# An antibody Fv against a DNA-packaging protein

The surface covered by this antibody Fv was mostly helical. On the target, a DNA-packaging protein from the Terrabacteria group, one helix offered small and nonpolar side chains among acidic ones, while neighbouring helices and loops added aromatic rings and further charges. All structures here were computed predictions, and the outcomes came from scoring their interfaces, with nothing measured.

Target sequence: MLESVKKALRISNNVFDDEVQGLIDAAKMDLEQSGVDPEVINEDDPLIKRAVTVYCKAEFGYDNPDAGRFRDSYESLKNHLSLAGDYHASVE

Starting design: VH: EVQLVQSGAEVKKPGSSVKVSCKASGGSLKRIIISWVRQAPGQGLEWMGVIFPRKGVKNYAQKFQGRVTITADESTSTAYMELSSLRSEDTAVYYCARLDGMSFGLASWGQGTLVTVSS VL: NFMLTQPHSVSESPGKTVTISCTRSSGDIGIRRVQWYQQRPGSAPTTVIYENKKRPSGVPDRFSGSIDSSSNSASLTISGLKTEDEADYYCQSSGFLLSNQVFGGGTKLTVL

This is the structural model for those sequences.
Amino acid sequence: MLESVKKALRISNNVFDDEVQGLIDAAKMDLEQSGVDPEVINEDDPLIKRAVTVYCKAEFGYDNPDAGRFRDSYESLKNHLSLAGDYHASVE
Amino acid sequence: EVQLVQSGAEVKKPGSSVKVSCKASGGSLKRIIISWVRQAPGQGLEWMGVIFPRKGVKNYAQKFQGRVTITADESTSTAYMELSSLRSEDTAVYYCARLDGMSFGLASWGQGTLVTVSS
Amino acid sequence: NFMLTQPHSVSESPGKTVTISCTRSSGDIGIRRVQWYQQRPGSAPTTVIYENKKRPSGVPDRFSGSIDSSSNSASLTISGLKTEDEADYYCQSSGFLLSNQVFGGGTKLTVL
Repeated sequence: MLESVKKALRISNNVFDDEVQGLIDAAKMDLEQSGVDPEVINEDDPLIKRAVTVYCKAEFGYDNPDAGRFRDSYESLKNHLSLAGDYHASVE
Repeated sequence: EVQLVQSGAEVKKPGSSVKVSCKASGGSLKRIIISWVRQAPGQGLEWMGVIFPRKGVKNYAQKFQGRVTITADESTSTAYMELSSLRSEDTAVYYCARLDGMSFGLASWGQGTLVTVSS
Repeated sequence: NFMLTQPHSVSESPGKTVTISCTRSSGDIGIRRVQWYQQRPGSAPTTVIYENKKRPSGVPDRFSGSIDSSSNSASLTISGLKTEDEADYYCQSSGFLLSNQVFGGGTKLTVL
């Protein structure tokens, strides 16, 4: 997950690895808190990977003029995942 | 809704270390980002560092780099902050707080732990 | 690498309105989300505003937050001031790394 997210952020060094990994973990926690089943939150699931990547695009760095669009996309993906039968936590 | 309960006040000598605990009740540390903030008497709030869930990655304020160690024990739902080489200037109330992953604000605060460093 | 500057103290009478400013020294105030905390003596801070202008559940609507790009500042406004509002108030935002938290110096609000 870290390397694919770094590629999407166009980061080619290791200077920000701790920050990017922190954001990946924060995204996974936000998905779980919104009702996504923690057992389907894995790095190989295409929709989970897409949601985490878009979250990191929204939240990484100062000067992202597209940050608002990425936040809206993340919220849309999160809402879909929290309601979809394959991803929905049974307690939610 | 998660409560953060911290360890009790401590009196320390200069040059020693202190380790403050922060226990999450009503939830699991696997789902919580923990930030540490201190406040010297009559002073403002000062950020020290953060630990993220799962892989336990950390970021420290540059001022504390090399003296602070933030850890978590998921089996006991307890985070720790250890500050070494204590000086009188380290006398403060130390808070843990939950960092919200959307606002990046501190949503829930522990009650604080007074650490007094004196000879 | 920036500072958030607040007035050291403000005072106002019950029923009136007070505004507390938070000026960012470098970078645009609007790029990072601003939080406001209330701290009463002997207590931990509590959030009164997050994400510039949102109120947590249980915070009265007489608390409001705003951003002013022209002065590069955030503001906390408390209308209908009550004696229970007497506290220290801190603004907070983030640096280049969102995990790096910066607090304003704090403002003591006195309700006369």

Numbering is sequential along each chain. Binder residues carry VH or VL, and residues without a prefix belong to the target. At the start, VH lay along the helix from Q21 to Q33 and reached Y55 and Y74, while VL covered F16, E19 and the stretch from E59 to Y62. Each step made one mutation in the incumbent, the best design so far, and was compared with it.

## Along the helix from E19 to D30

Step 1, S to Y at position 99 of VL, underperformed the starting design in silico by a wide margin. The serine, in CDR-L3, had hydrogen-bonded to E19, and the tyrosine variant could not be placed reliably on the target. Tyrosine carries its hydroxyl much farther from the backbone, so it probably could not make that bond without crowding the helix.

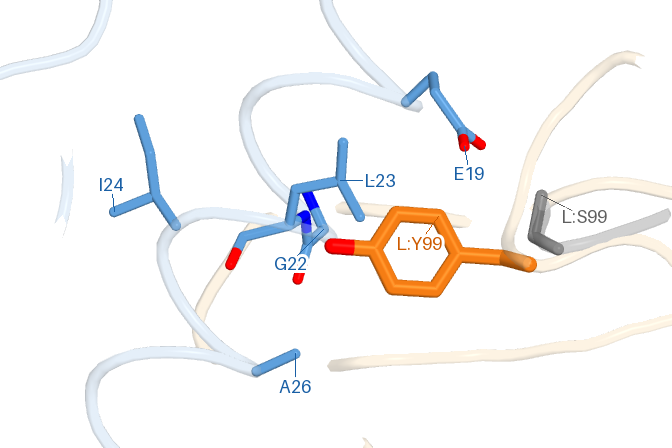
S to Y at position 99 of VL, overlaid on the earlier pose, with the old side chain gray, the new one orange and target residues including E19, G22 and L23 blue. These views use one predicted model apiece and draw its polar contacts as dashes; the discussion ignores those that don't recur across predictions.

In step 2, I to L at position 33 of VH, the modelled interface deteriorated sharply. The CDR-H1 isoleucine had rested against A26, whereas the leucine variant gave no trustworthy pose. Because the two residues differ only in where they branch, the fit against this small alanine may have depended on shape. The starting design remained the incumbent.

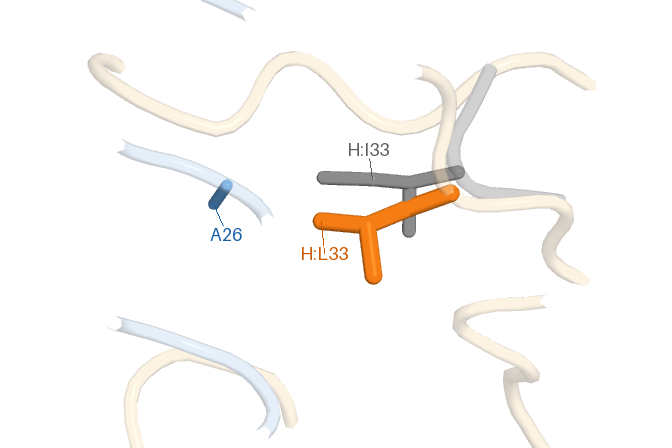
I to L at position 33 of VH, overlaid on the earlier pose beside target A26.

Step 3 changed G to P at position 101 of VH, and the variant was expected to be a stronger binder. Glycine at this CDR-H3 position had offered a backbone hydrogen bond to Y55. Proline kept it and added packing against A26 and D30. Its ring plausibly filled space that glycine left empty, and may also have stiffened the loop. This variant became the incumbent.

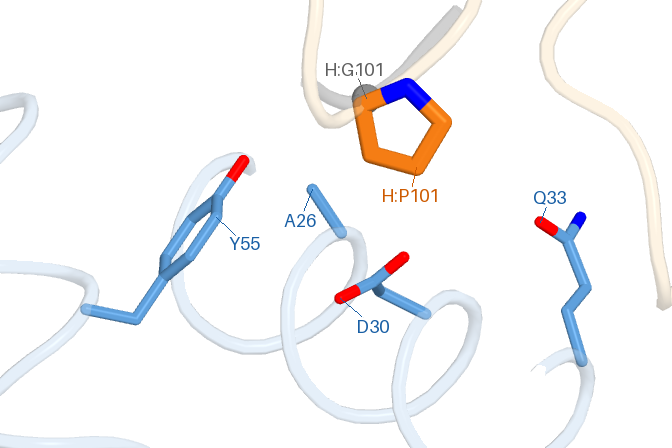
G to P at position 101 of VH, with target A26, D30, Q33 and Y55.

A much weaker binder was expected from step 4, P to Q at position 53 of VH. This CDR-H2 proline had lain against M29, and without it the binding mode became uncertain. A flexible, polar glutamine may have sacrificed both the nonpolar contact and the shape of the loop, and the proline was kept.

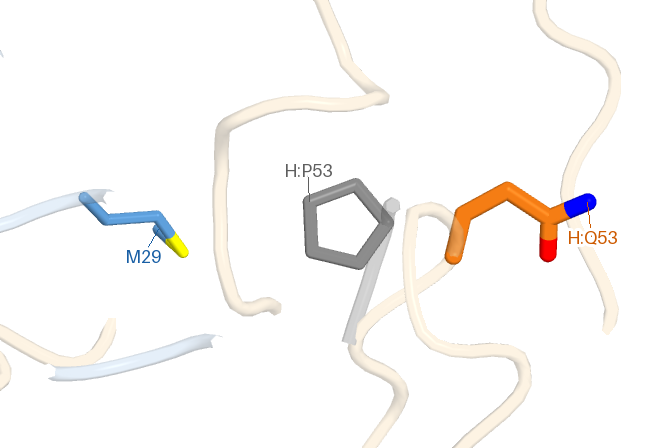
P to Q at position 53 of VH, overlaid on the earlier pose near target M29.

## Around L23, E59 and the G61 loop

Step 5, F to R at position 104 of VH, underperformed in silico and was dropped. In the incumbent this CDR-H3 phenylalanine only grazed L23 and Y55, yet the arginine variant had no dependable pose. Such light contacts explain little, although the ring might have supported the binder's own loop packing.

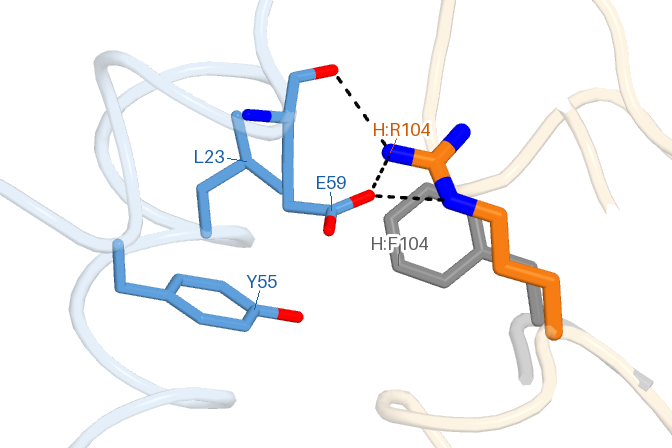
F to R at position 104 of VH, with target L23, Y55 and E59.

With R to S at position 32 of VL, in step 6, the modelled interface deteriorated severely. The CDR-L1 arginine had hydrogen-bonded to the backbone of E59 and G61. No reliable placement emerged for the variant, whose serine was presumably too short to span that gap. The arginine stayed.

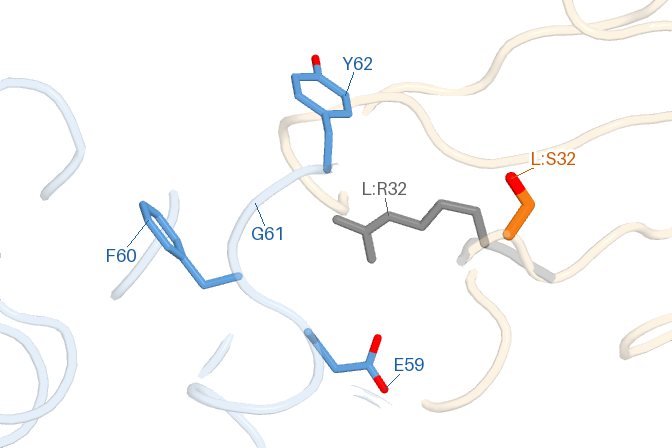
R to S at position 32 of VL, overlaid on the earlier pose with target E59, F60, G61 and Y62.

Next door, step 7 made R to Y at position 33 of VL, giving what was expected to be a far weaker binder. The arginine had formed a salt bridge with E59 while sitting near the positive R71, and the tyrosine variant could not be docked with confidence. The bridge was apparently worth more than any relief from repulsion, and the incumbent stood.

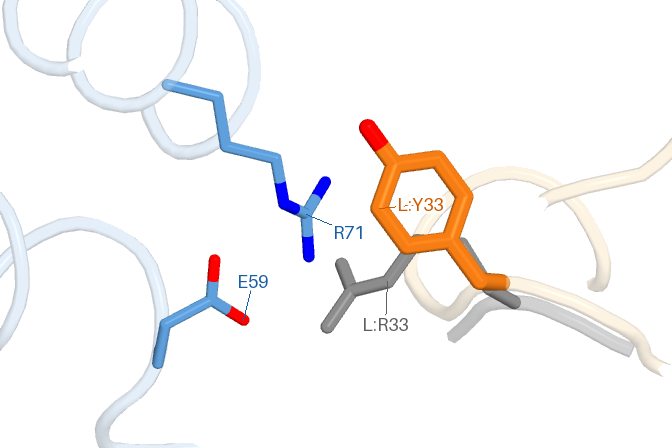
R to Y at position 33 of VL, with target E59 and R71.

Step 8, L to R at position 98 of VL, outperformed the incumbent in silico. The CDR-L3 leucine had made a backbone hydrogen bond to E19. Arginine preserved this, laid its side chain against L23 and formed a salt bridge with E59. A long aliphatic stem with a positive tip seems well matched to a leucine beside an acid. Elsewhere, new packing appeared between VH R54 and K28, VH K55 and D25, and VL R33 and R71. The mutation was carried forward with VH P101.

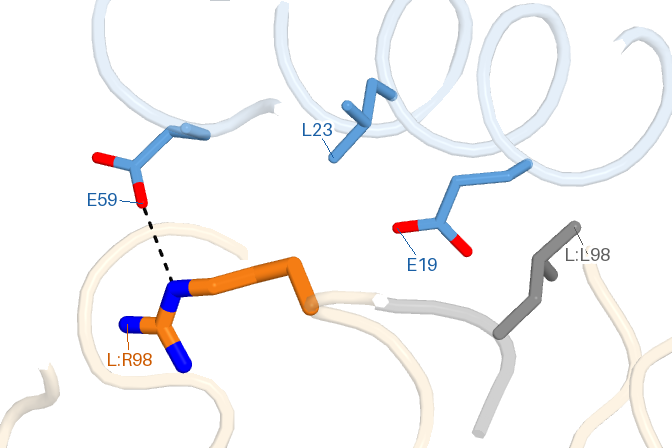
L to R at position 98 of VL, with the old binder overlaid on the new pose near target E19, L23 and E59.

## The helix face around D25 and A26

In step 9, P to N at position 101 of VH made the modelled interface deteriorate greatly. Asparagine retained the backbone bond to Y55, but exchanged proline's packing on A26 and D30 for a hydrogen bond to the A26 backbone and contact with M29. Packing was also lost between VH I33 and A26, VH R54 and K28, and VH K55 and D25. The polar residue seemingly unsettled the neighbouring loops, at a cost its new bond could not repay.

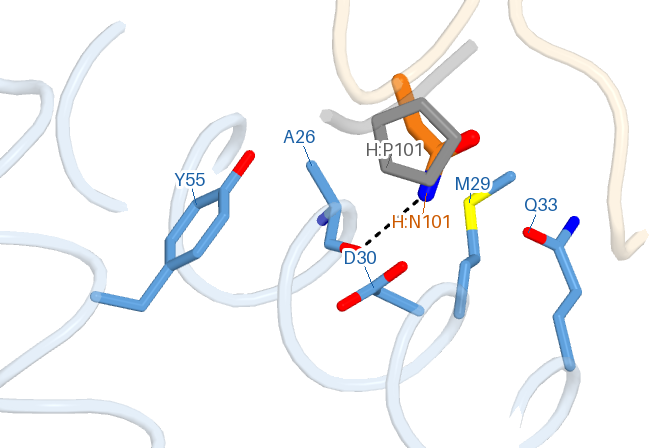
P to N at position 101 of VH, with target A26, M29, D30, Q33 and Y55.

Step 10 tried P to D at position 101 of VH, which underperformed heavily in silico. Where proline had contacted A26, D30 and Y55, aspartate left the complex without a credible pose. It probably combined the loss of the ring with an unfavorable negative charge near D30. Proline was retained.

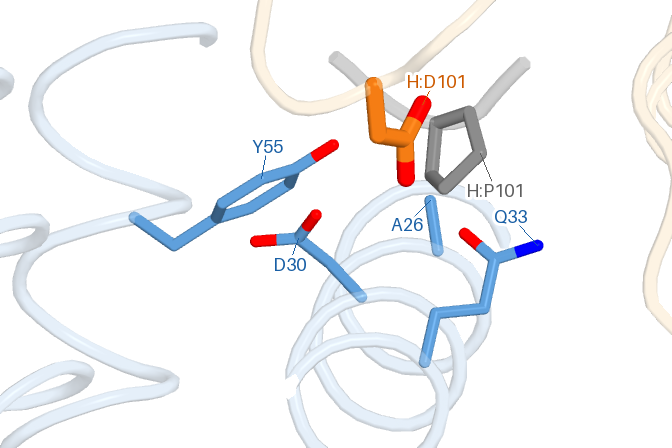
P to D at position 101 of VH, with target A26, D30, Q33 and Y55.

At step 11, K to S at position 55 of VH, the modelled interface improved. The CDR-H2 lysine had leaned on Q21 and D25 without forming a salt bridge. Serine still touched Q21 and hydrogen-bonded to D25 through both backbone and side chain, suggesting that a short donor suited this distance better than a long cation. VH F52 gained contact with D25, and VH R31 with E32 and P38, although backbone-mediated bonds from VL R32 to E59 and from VL S99 to E19 disappeared. The variant took over as incumbent.

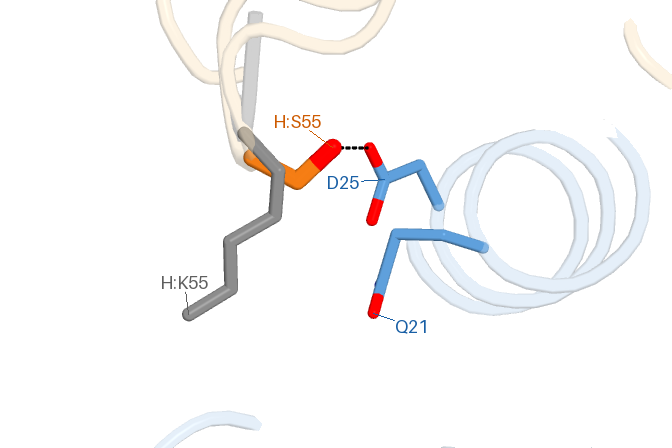
K to S at position 55 of VH, with target Q21 and D25.

## Near E32 and Q33

Step 12, R to T at position 31 of VH, performed about as well as the incumbent in silico. The CDR-H1 arginine's packing against E32 and P38 gave way to a backbone hydrogen bond with Q33. This looked like an even trade, and the arginine was kept.

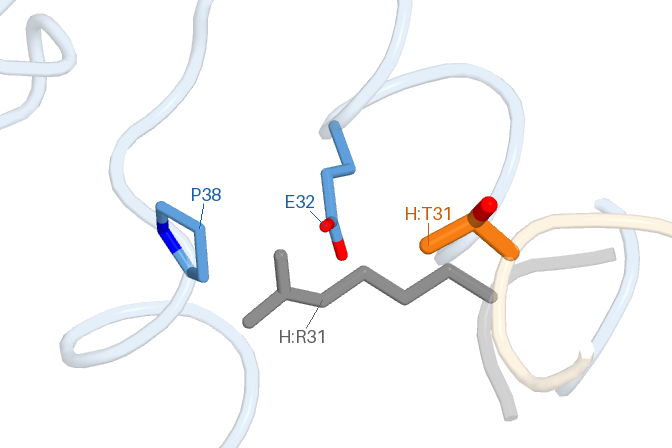
R to T at position 31 of VH, with target E32 and P38.

Expected binding hardly moved in step 13, R to Y at position 98 of VH. Both residues touched M29 from the base of CDR-H3, and tyrosine added a hydrogen bond to Q33. VH R31 meanwhile lost contact with P38, perhaps cancelling the gain. The mutation was not adopted.

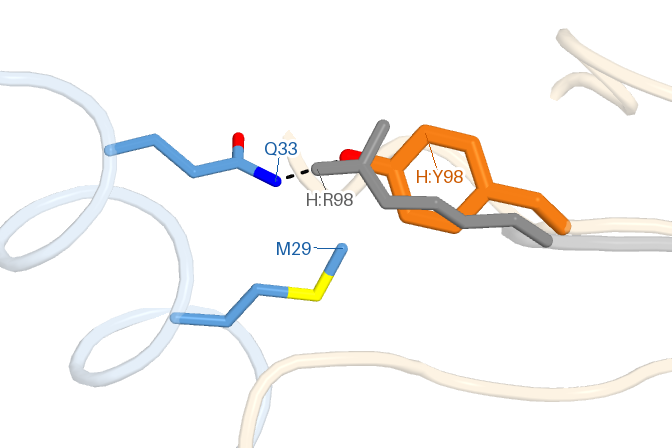
R to Y at position 98 of VH, with target M29 and Q33.

Step 14, D to N at position 100 of VH, left the modelled interface about as good as before. Neither residue made a persistent target contact from this CDR-H3 position, which may be why removing the charge mattered so little. The incumbent remained.

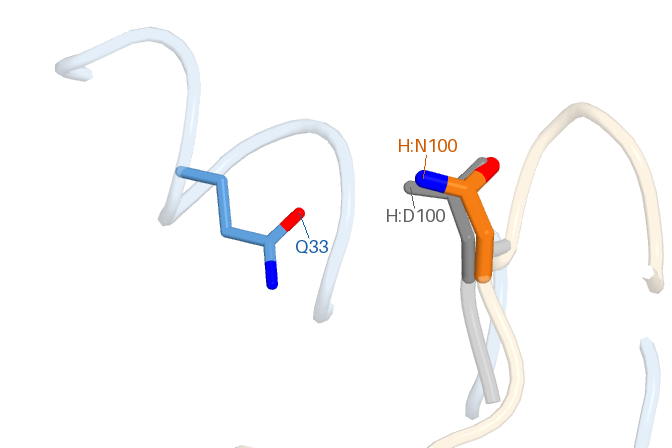
D to N at position 100 of VH, with target Q33.

## Across the CDR-H2 and CDR-H3 footprint

V to S at position 57 of VH, step 15, ran level with the incumbent in silico and did not replace it. Valine had packed against D18 and Q21; serine kept the Q21 contact and hydrogen-bonded to the D18 backbone. Farther away, VL R24 and VL D28 gained contacts with Y62, and VL R32 with the E59 backbone, while packing of VL F96 on Y62 and VL R98 on E59 was lost. The shifts appeared to balance.

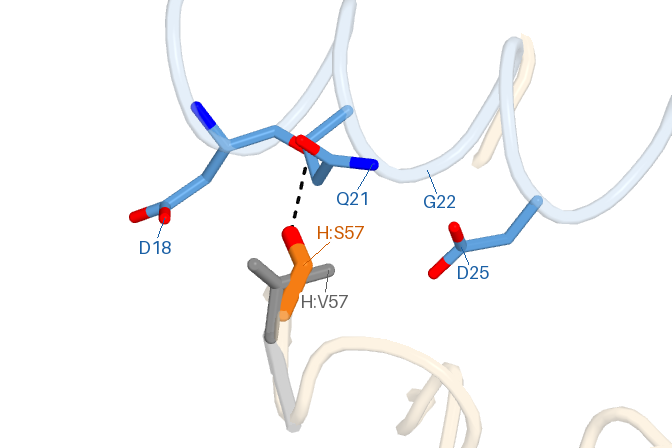
V to S at position 57 of VH, with target D18, Q21, G22 and D25.

Step 16 introduced M to K at position 102 of VH, and the variant was expected to be a weaker binder. Methionine had nestled among D30, Y55 and Y74. Lysine instead formed a salt bridge with E75, close to the positive K78. VL I31 gained a backbone bond to R71, but VH R54 came near the like charge of K28, and VH R31 and VH F104 lost their packing on E32 and L23, respectively. An ion pair beside another lysine was probably poor compensation for packing against aromatic rings. Methionine stayed.

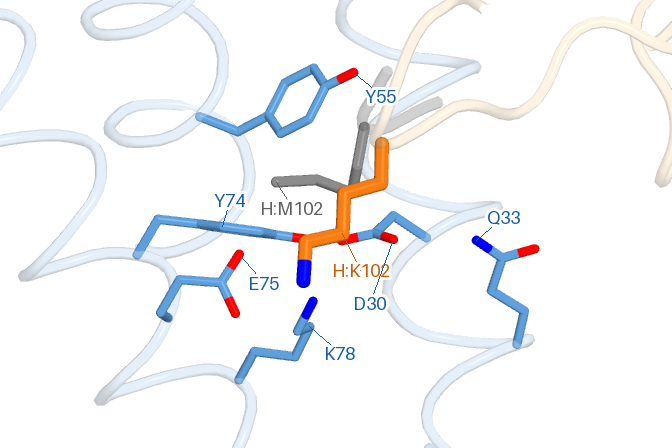
M to K at position 102 of VH, with target D30, Y55, Y74, E75 and K78.

In step 17, R to Q at position 54 of VH, expected binding was essentially unchanged. Arginine had packed against D25 and K28, bridged to E32 and hydrogen-bonded to N42, whereas glutamine merely brushed D25 and K28. VL R32 regained its bond to the E59 backbone, but VH M102 lost Y74 and VH F104 lost L23. The contacts do not explain why this cost so little. The incumbent was kept.

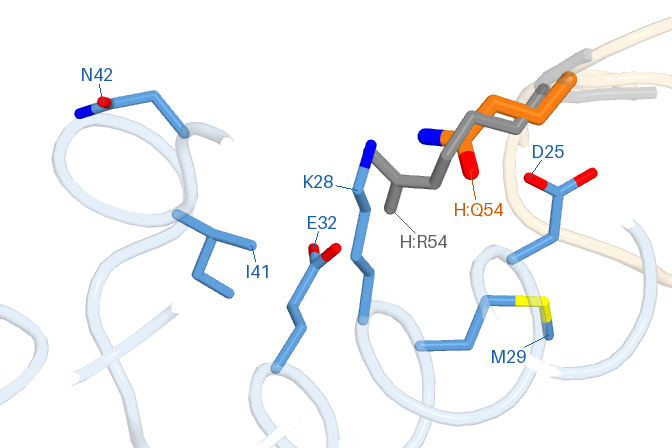
R to Q at position 54 of VH, with target D25, K28, E32 and N42.

Step 18, P to K at position 101 of VH, underperformed drastically in silico and was discarded. Proline by then lay against A26, M29 and D30, with its backbone bonded to Y55, and the lysine variant found no convincing pose. Even with D30 as a possible charge partner, a long, flexible chain seemed unable to stand in for the compact ring.

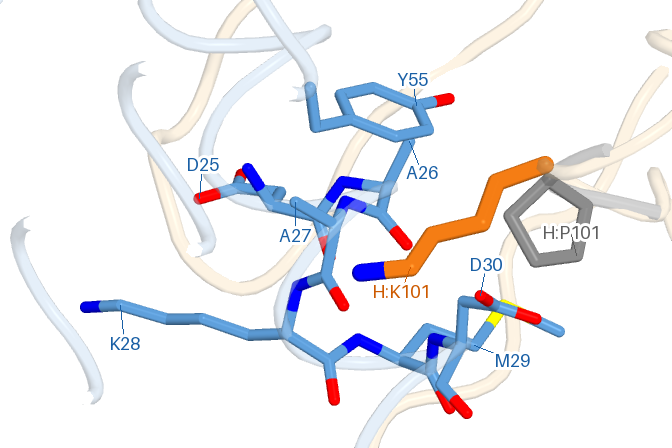
P to K at position 101 of VH, overlaid on the earlier pose with target A26, M29, D30 and Y55.

## The whole interface

The best design was the one from step 11, combining G to P at position 101 of VH, L to R at position 98 of VL and K to S at position 55 of VH. It was expected to be a far stronger binder than the start, and its interface was predicted with confidence.

Final design: VH: EVQLVQSGAEVKKPGSSVKVSCKASGGSLKRIIISWVRQAPGQGLEWMGVIFPRSGVKNYAQKFQGRVTITADESTSTAYMELSSLRSEDTAVYYCARLDPMSFGLASWGQGTLVTVSS VL: NFMLTQPHSVSESPGKTVTISCTRSSGDIGIRRVQWYQQRPGSAPTTVIYENKKRPSGVPDRFSGSIDSSSNSASLTISGLKTEDEADYYCQSSGFLRSNQVFGGGTKLTVL

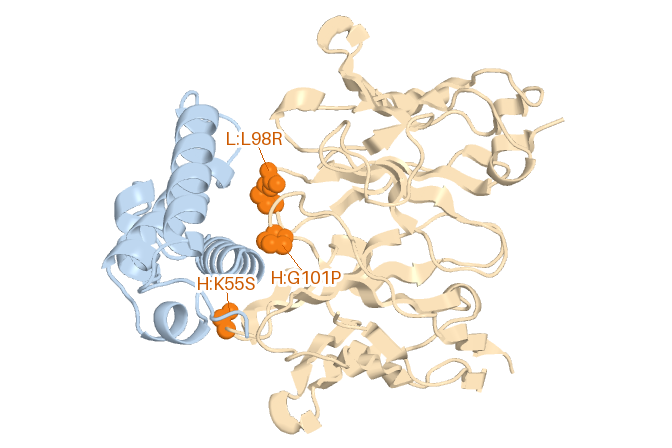
The final complex, with the target pale blue, the binder pale orange and side chains that differ from the start as orange spheres.

Over A26, M29 and D30, the predictions favored closely fitting nonpolar residues: proline at VH 101 and VH 53, isoleucine at VH 33, and methionine at VH 102 reaching Y55 and Y74. They preferred serine for hydrogen bonding to the helix's acids, at VH 55 for D25 and VL 99 for E19. Around E59 and the G61 loop they favored the reach and charge of arginine at VL 32, 33 and 98, with phenylalanine at VH 104 beside L23. VL F96 and VL L97 covered F16, though neither was varied, and VH 31, 54, 57, 98 and 100 each tolerated the one substitution tried.

The models argued against polar or charged replacements at VH 53, 101, 102 and 104, a bulky ring at VL 99, altered branching at VH 33, and giving up the arginines at VL 32 and 33. Despite this surface's many acids, added positive charge was favored only at VL 98, where it reached an acid while preserving the contact already there.